# Side-chain changes in a nanobody modelled against a Knr4/Smi1-like protein

A surface that mixes nonpolar side chains with carboxylates poses a chemical problem: a binder must cover the former without depriving the latter of hydrogen-bonding partners. The site examined here, on a Knr4/Smi1-like domain-containing protein from Oxalobacteraceae, offered such a mixture across helices, strands and loops.

Target sequence: MNGQQQTFKVKKVKANMTGVTTERITELEVAIGLQLPEDVRSMYGISNGYKGPTECQLLYPADAESEILSMNRLKEEPWFPKQFHSLVLVGDDGCGNLIGFDWATGRGVLWNPSDGDSVQQSRGSVTEIWEYVIDWYKTIG

Starting nanobody sequence: DVQLVESGGGLVQPGGSLRLSCAASESTLSGYAVAWYRQGPGEQRELVAVIFPFDATMYADSVKGRFTISRDNAKNMVYLLMSNLRPEDTAVYYCNRVYGGPWGQGTQVTVSS

Predicted complex (target, then binder):
């Protein structure tokens, strides 16, 4: 059992909603133009987003006007790093990094857009990036 | 929908500076990525600066090193500090959530001798 229930229920959804429908997930993928990785789809199946230890949004809610759509449209800008054209942005770590999955490499990434094109962390999945962020917060607190 | 109101534009000489302000009237900006856009005469609107949740930033190449976007969550404000302004920076400047809701009226910046 993860620790999402109280924080998530209060902020984003009516009481008793727990997940995002497959139809809504598919709508997001069509709008983004890239598939969400399976671990992200699975998380959406059990909650509308994923909040981290300090209210960071490890996975943005899927609601209308969702940040997940807005962030992924930054790839349309001509100055957006071209190596990230297959990167699906899914959340943030609350400390200036974006979280995503790069279909070009098959890896989850933690990327600080202020520091140019270099990723800060790379792991085999978004789940491993989420675990890295959560663990980091434990070591500093 | 979040309605944002821009202010701080004006006439300035080349090399000058201005600070633009972006205020939300009925909604909080905390937790959103917010961007400044500009539209010059006869041009399409272009995104020039982004501030992400928790203060990471990105800039279009044309303004990098001259413009600074910042956020004050206590005041519910986003700012654009423009330095070393050039005539080609002349435009109506808009703030909005990144690819977000309706556009405000914008604030005119004119860089001219």
């Amino acid at each position: 059992m993860n620790g999402q229930q109280q924080t998530f229920k209060v902020k984003k959804v009516k009481a008793n909603m727990t997940g995002v429908t497959t139809e809504r997930i598919t709508e997001l993928e069509v709008a983004i133009g890239l598939q969400l990785p399976e671990d992200v789809r699975s998380m959406y199946g059990i909650s509308n987003g994923y909040k981290g230890p300090t209210e960071c949004q490890l996975l943005y809610p899927a609601d209308a006007e969702s940040e997940i759509l807005s962030m992924n449209r930054l790839k349309e800008e001509p100055w957006f790093p071209k190596q990230f054209h297959s990167l699906v942005l899914v959340g943030d770590d609350g400390c200036g990094n974006l979280i995503g999955f790069d279909w070009a490499t098959g890896r989850g990434v933690l990327w600080n857009p202020s520091d140019g094109d270099s990723v800060q962390q790379s792991r085999g999945s978004v789940t491993e990036i989420w675990e890295y962020v959560i663990d980091w917060y434990k070591t500093i607190g | 929908d979040v309605q944002l109101v821009e202010s701080g534009g004006g006439l300035v000489q080349p090399g000058g500076s201005l600070r633009l302000s972006c205020a939300a009237s009925e909604s909080t900006l905390s937790g959103y990525a917010v961007a400044w856009y500009r539209q010059g005469p006869g041009e399409q609107r272009e995104l020039v600066a982004v501030i992400f949740p928790f203060d990471a930033t990105m800039y279009a190449d044309s303004v990098k090193g001259r413009f600074t976007i910042s956020r004050d969550n206590a005041k519910n404000m986003v700012y654009l500090l423009m330095s070393n302004l050039r005539p080609e920076d002349t435009a109506v400047y808009y703030c909005n959530r990144v690819y977000g809701g309706p556009w405000g009226q914008g604030t005119q910046v004119t860089v001219s001798s």

Structures and outcomes alike were computed, with each verdict resting on a model's rating of the interface rather than on an assay. Each variant was built from and compared with the incumbent, the best design so far. Residues were numbered sequentially along each chain, not by an antibody scheme.

## 1. Phe52 to Ile

Binder Phe52, in CDR2, lay against target Met71, Leu74, Leu98 and Pro113. Changing it to Ile was strongly disfavored by the calculation, and the variant could not be placed reliably. A smaller, branched side chain probably could not cover this nonpolar patch as the ring had.

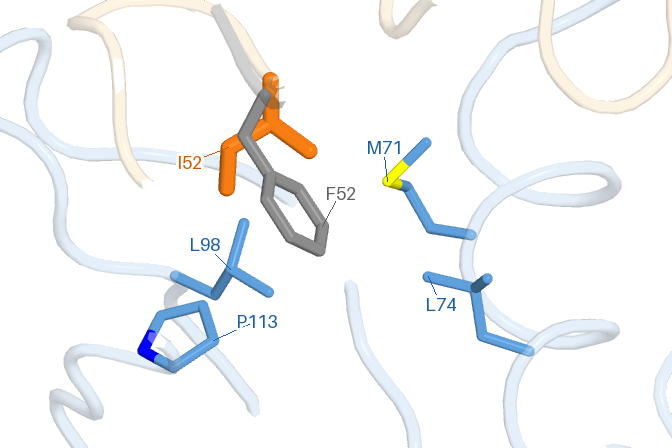
Phe52 to Ile on the incumbent's pose near Met71, Leu74, Leu98 and Pro113, with the old side chain gray, the new one orange and target residues blue. Throughout, dashed lines are the polar contacts of just the one model drawn; the text goes by what most predictions agree on, which may be fewer bonds.

## 2. Tyr32 to Val and Phe52 to Leu

Binder Tyr32, in CDR1, only grazed target Glu67, while Phe52 covered the nonpolar patch. The variant scored far below the incumbent and had no well-defined binding mode. Losing the ring at 52 was a plausible cause, although Val32 may have contributed.

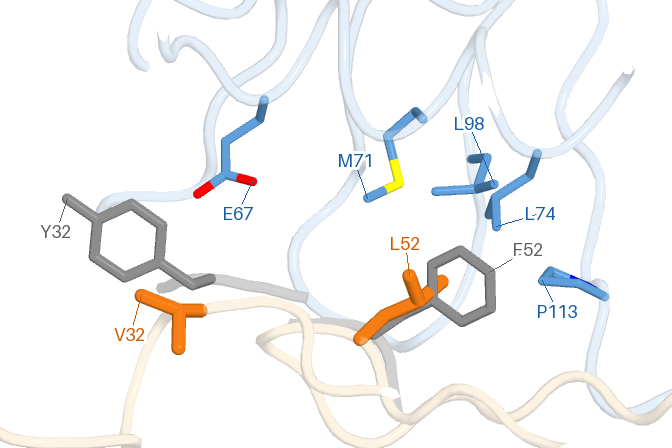
Tyr32 to Val and Phe52 to Leu, with target Glu67, Met71, Leu74, Leu98 and Pro113.

## 3. Met58 to Trp and Tyr59 to Ile

In CDR2, Met58 nestled against target Trp79, Phe80, Trp111 and Pro113, whereas Tyr59 brushed Trp79. Predicted binding was reduced, and the placement became uncertain. A rigid indole may have fitted among these rings less well than flexible methionine, but the two changes were not separated.

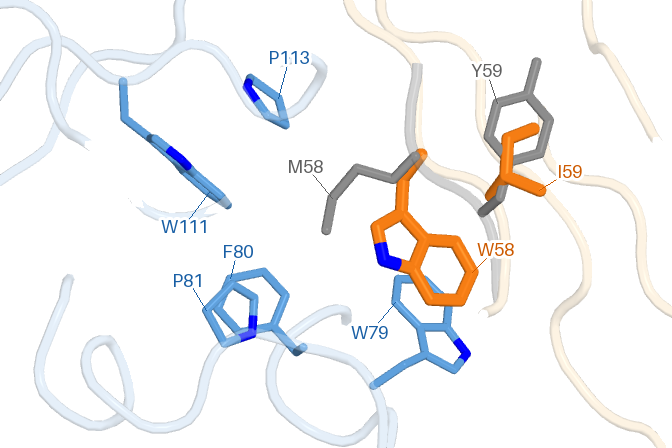
Met58 to Trp and Tyr59 to Ile on the incumbent's pose, near target Trp79, Phe80, Trp111 and Pro113.

## 4. Arg97 to Ser

Arg97, in CDR3, hydrogen-bonded to the backbone of target Glu65. The Ser variant underperformed badly in silico, with no dependable pose. Serine presumably lacked the reach, and perhaps the positive charge, that suited this acidic region.

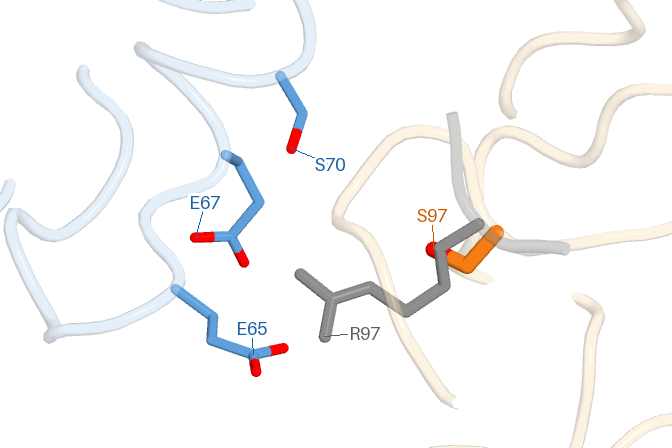
Arg97 to Ser, with target Glu65, Glu67 and Ser70.

## 5. Val98 to Ala

Val98, in CDR3, rested on the target helix at Ser70 and Leu74, and its backbone hydrogen-bonded to Ser70. Truncation to Ala was predicted to be deleterious and left the orientation unresolved. Alanine kept the backbone groups, so lost side-chain packing was the likelier explanation.

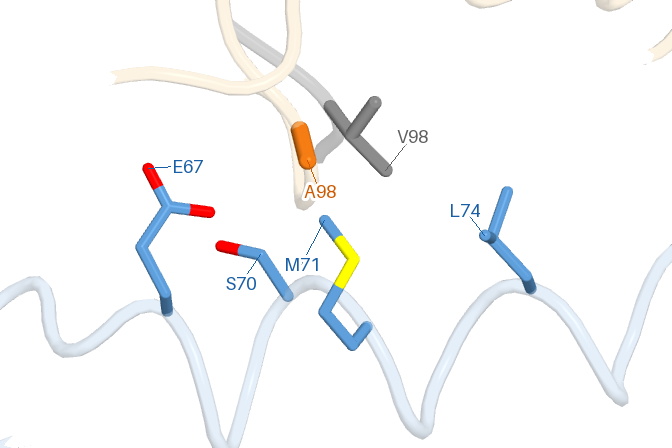
Val98 to Ala on the incumbent's pose, near target Ser70, Met71 and Leu74.

## 6. Tyr32 to Phe

This change removed the hydroxyl from Tyr32, which made only glancing contact with target Glu67. It was predicted to be neutral and was not retained. Phe32 leaned on Glu67, and the hydroxyl appeared to have contributed little.

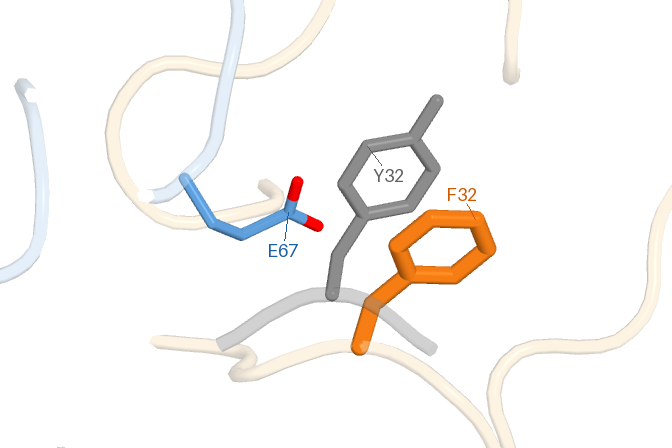
Tyr32 to Phe beside target Glu67.

## 7. Tyr32 to His and Val34 to Met

Tyr32 skimmed target Glu67, and its CDR1 neighbor Val34 had no persistent target contact. The variant scored far above the incumbent and replaced it.

His32 lay against Glu67 and hydrogen-bonded to it, while Met34 still made no lasting contact. New hydrogen bonds also linked the binder's Ala33 backbone to Glu67 and its Tyr99 to the target's Arg73 backbone. Binder Leu47 lost contact with Glu77, and Val98 lost its bond to Ser70. Better pairing of the Glu67 carboxylate could explain the gain, but so could an internal effect of Met34.

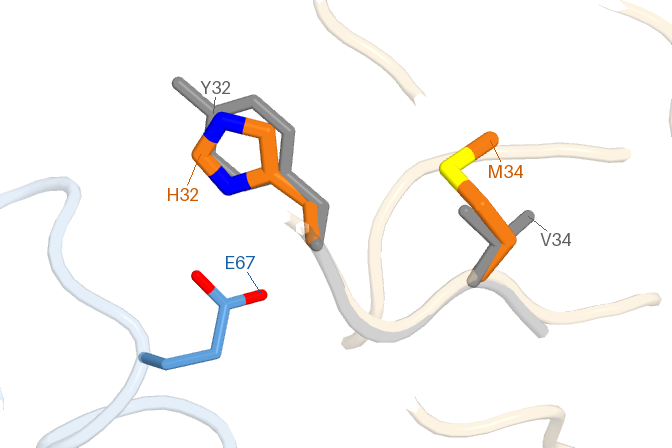
Tyr32 to His and Val34 to Met, with target Glu67.

## 8. Ala33 to Ser

Ala33, in CDR1, touched target Met71 and bonded to Glu67 through its backbone. Ser was favored by the calculation, and this variant became the incumbent.

Ser33 kept the backbone bond and added a side-chain hydrogen bond to Glu67, probably a useful extra donor for the carboxylate. Binder Arg97 gained a salt bridge to Glu65, while residues 33 and 98 lost contact with target Met71.

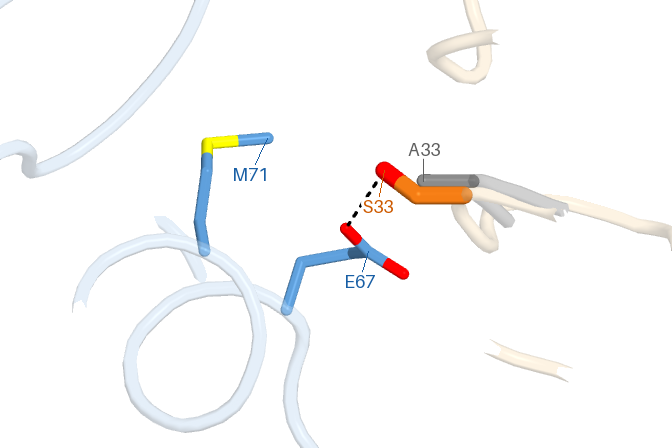
Ala33 to Ser, with target Glu67 and Met71.

## 9. Tyr99 to Ala

Tyr99, in CDR3, lay across target Arg73 and Leu74 and hydrogen-bonded to Glu77 and the Arg73 backbone. With Ala, predicted binding was greatly reduced.

Ala99 kept only the packing against Arg73. Binder Val98 regained its backbone bond to Ser70, which apparently could not offset the loss of both ring and hydroxyl.

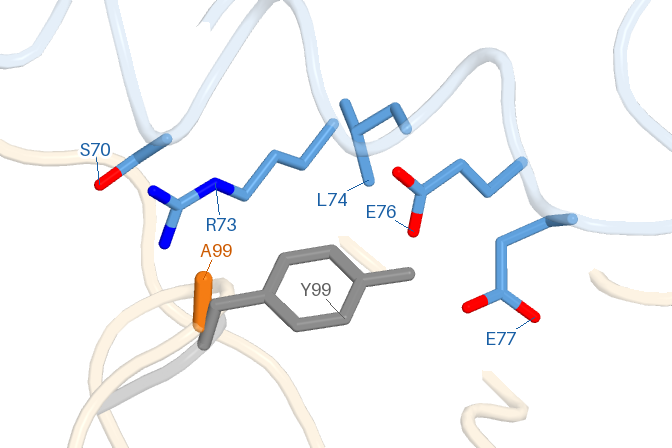
Tyr99 to Ala, with target Ser70, Arg73, Leu74 and Glu77.

## 10. Ser33 to Thr

Ser33 engaged target Glu67 through both backbone and side chain. The Thr variant scored about level with the incumbent, which stayed in place.

Thr33 preserved these bonds, suggesting that the hydroxyl mattered and an extra methyl was tolerated. Binder Tyr99 gained contact with Ser70, while Val98 drew away from Ser70 and Leu74.

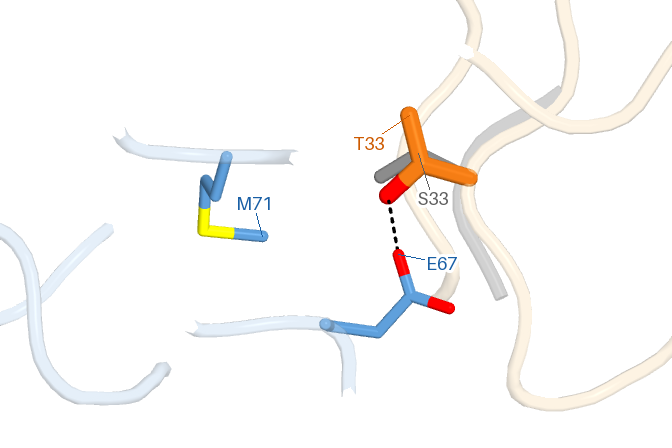
Ser33 to Thr, with target Glu67 and Met71.

## 11. Phe54 to Thr

Phe54, in CDR2, spread over target Asp92, Gly94, Gly96, Asn97 and Leu98. Thr was predicted to be strongly deleterious, and no convincing complex emerged. Glycines leave backbone exposed for a flat ring to lie on, and a small polar residue probably could not cover it.

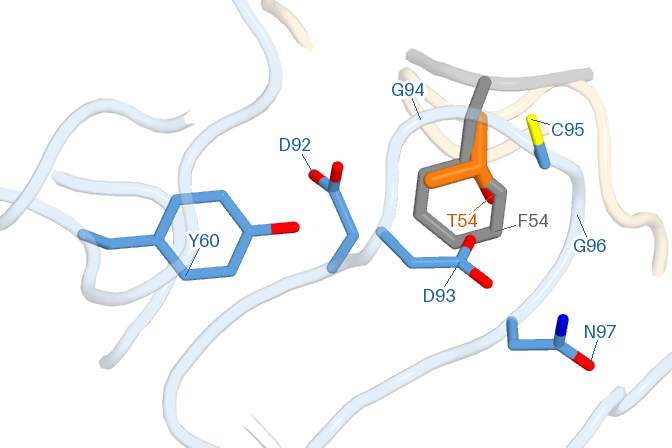
Phe54 to Thr on the incumbent's pose, near target Asp92, Gly94, Gly96 and Asn97.

## 12. Phe52 to Leu and Tyr59 to Pro

Phe52 still occupied the patch around target Met71 and Leu74, and Tyr59 remained at the fringe of Trp79. The pair was heavily disfavored by the calculation, leaving the binding mode undefined. Either the missing ring at 52 or a backbone disturbed by proline could have been responsible.

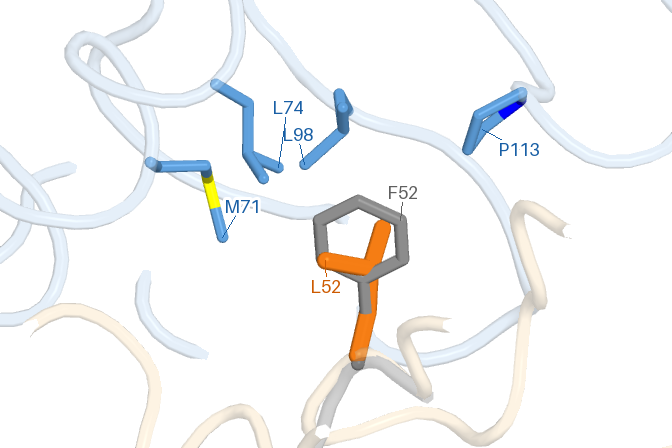
Phe52 to Leu on the incumbent's pose, near target Met71, Leu74, Leu98 and Pro113.

## 13. Tyr59 to Pro

Here Tyr59, with its marginal contact to target Trp79, was changed alone. The variant scored far below the incumbent and could not be positioned with confidence.

So slight a contact did not explain the result. Proline, which restricts the backbone and lacks an amide hydrogen, may have distorted the segment carrying binder Met58. The preceding loss therefore could not be assigned to Leu52.

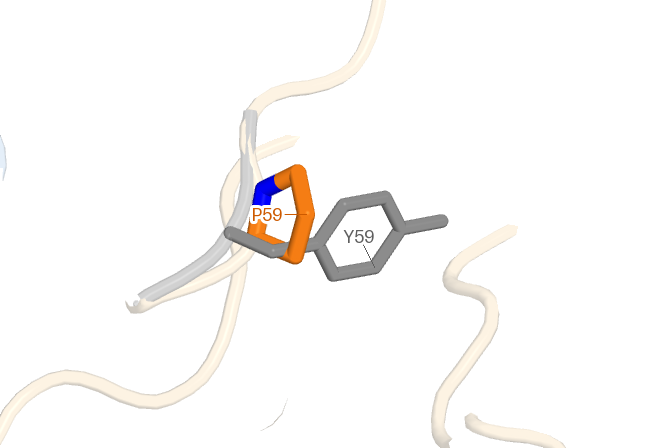
Tyr59 to Pro on the incumbent's pose, with no target residue close enough to draw.

## 14. Phe54 to Leu

This change kept position 54 nonpolar where the ring had covered target Gly94, Gly96 and their neighbors. The variant markedly underperformed in silico and lacked a trustworthy pose. Taken with Thr54, this suggested that the surface called for a broad, flat side chain and that hydrophobicity alone was insufficient.

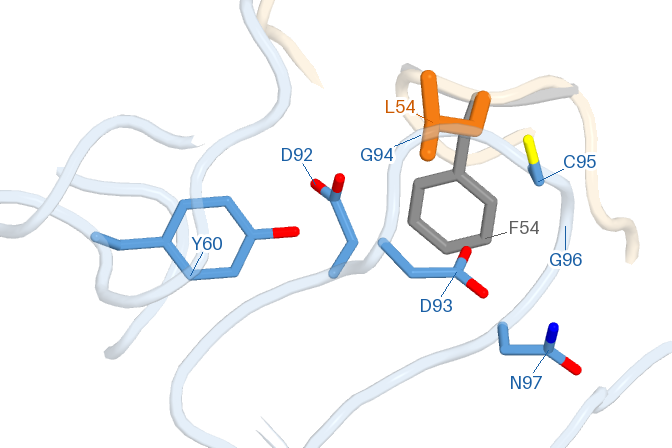
Phe54 to Leu on the incumbent's pose, near target Asp92, Gly94, Gly96 and Asn97.

## 15. Ala56 to Gly and Val98 to His

Ala56, in CDR2, touched target Gly96 and Pro113, and Val98 sat against Ser70 and Leu74. Predicted binding was sharply reduced, with no settled orientation. Glycine may have loosened the loop, or the larger, polar histidine may have fitted the helix poorly. Neither was tested alone.

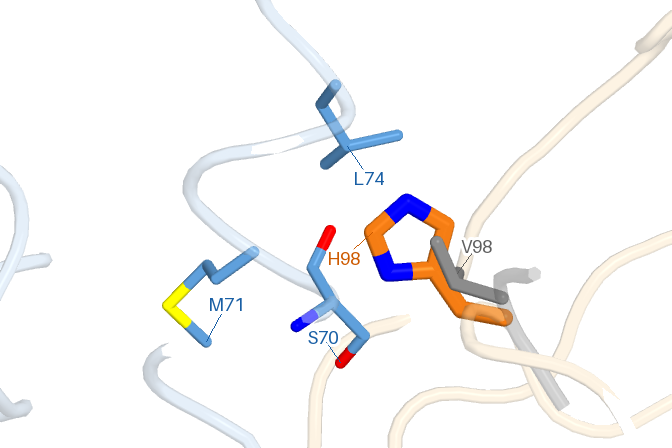
Val98 to His on the incumbent's pose, near target Ser70, Met71 and Leu74.

## 16. Ser33 to Ala and Phe54 to Tyr

Ser33 hydrogen-bonded to target Glu67, and Phe54 lay over the glycine-rich loop. The combination was predicted to be highly deleterious, and its placement was unreliable.

Reverting to Ala33 removed a favorable hydroxyl, but earlier designs had formed defined complexes with that residue. The added hydroxyl of Tyr54 may therefore also have been poorly accommodated, although it was not isolated.

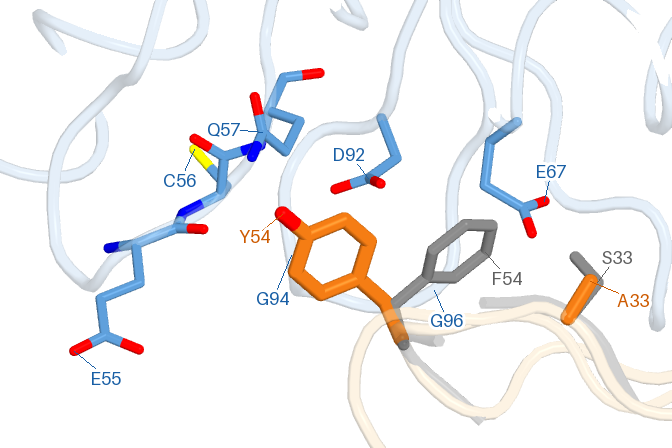
Ser33 to Ala and Phe54 to Tyr on the incumbent's pose, near target Glu67, Asp92, Gly94 and Gly96.

## 17. Pro53 to Val

Pro53, between the phenylalanines of CDR2, contacted target Glu67. The Val variant outperformed the incumbent in silico and succeeded it.

Val53 itself only grazed target Asp92. However, binder Phe54 gained contact with Pro113, Val98 with Met71, and Tyr99 with Ser70, while the salt bridge from Arg97 to Glu65 was lost. Releasing the proline constraint may have let the loops seat more closely.

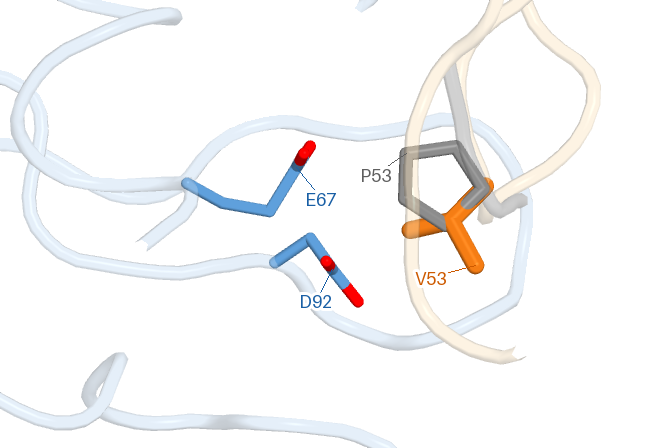
Pro53 to Val, with target Glu67 and Asp92.

## The resulting design

The best design carried Tyr32 to His, Ala33 to Ser, Val34 to Met and Pro53 to Val. It scored far above the starting nanobody, and its interface was predicted with confidence.

Final sequence: DVQLVESGGGLVQPGGSLRLSCAASESTLSGHSMAWYRQGPGEQRELVAVIFVFDATMYADSVKGRFTISRDNAKNMVYLLMSNLRPEDTAVYYCNRVYGGPWGQGTQVTVSS

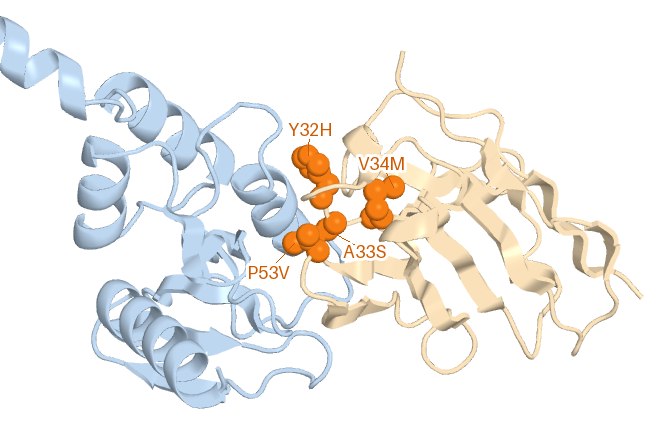
The final complex, with the target pale blue, the binder pale orange and side chains that differ from the start as orange spheres.

## What the predictions favored

The calculations favored phenylalanine at binder position 52, over the target's Met71 and Leu74 patch, and at 54, over its glycine-rich loop. Along the target helix they preferred a compact nonpolar valine at 98 and tyrosine at 99, which combined packing with hydrogen bonds to Arg73 and Glu77. Binder Met58, Leu47 and Ala60 met the aromatic region around target Trp79, while Ala56 and the Thr57 backbone engaged the Gly96, Pro113 and Ser114 loops.

Target Glu67 was best served by a small hydroxyl residue, Ser or Thr, at binder position 33. His32 and Met34 were supported only as a pair, and valine was preferred to proline at 53. Arginine was favored over serine at 97, although neither Arg97 nor His32 figured among the final design's main contacts.

The predictions argued against replacing either phenylalanine with a smaller, nonaromatic residue, shortening positions 97 to 99, or placing proline at 59. Trp58, Ile59, Tyr54, Gly56, His98 and Val32 appeared only in disfavored pairs, so their individual costs remained uncertain.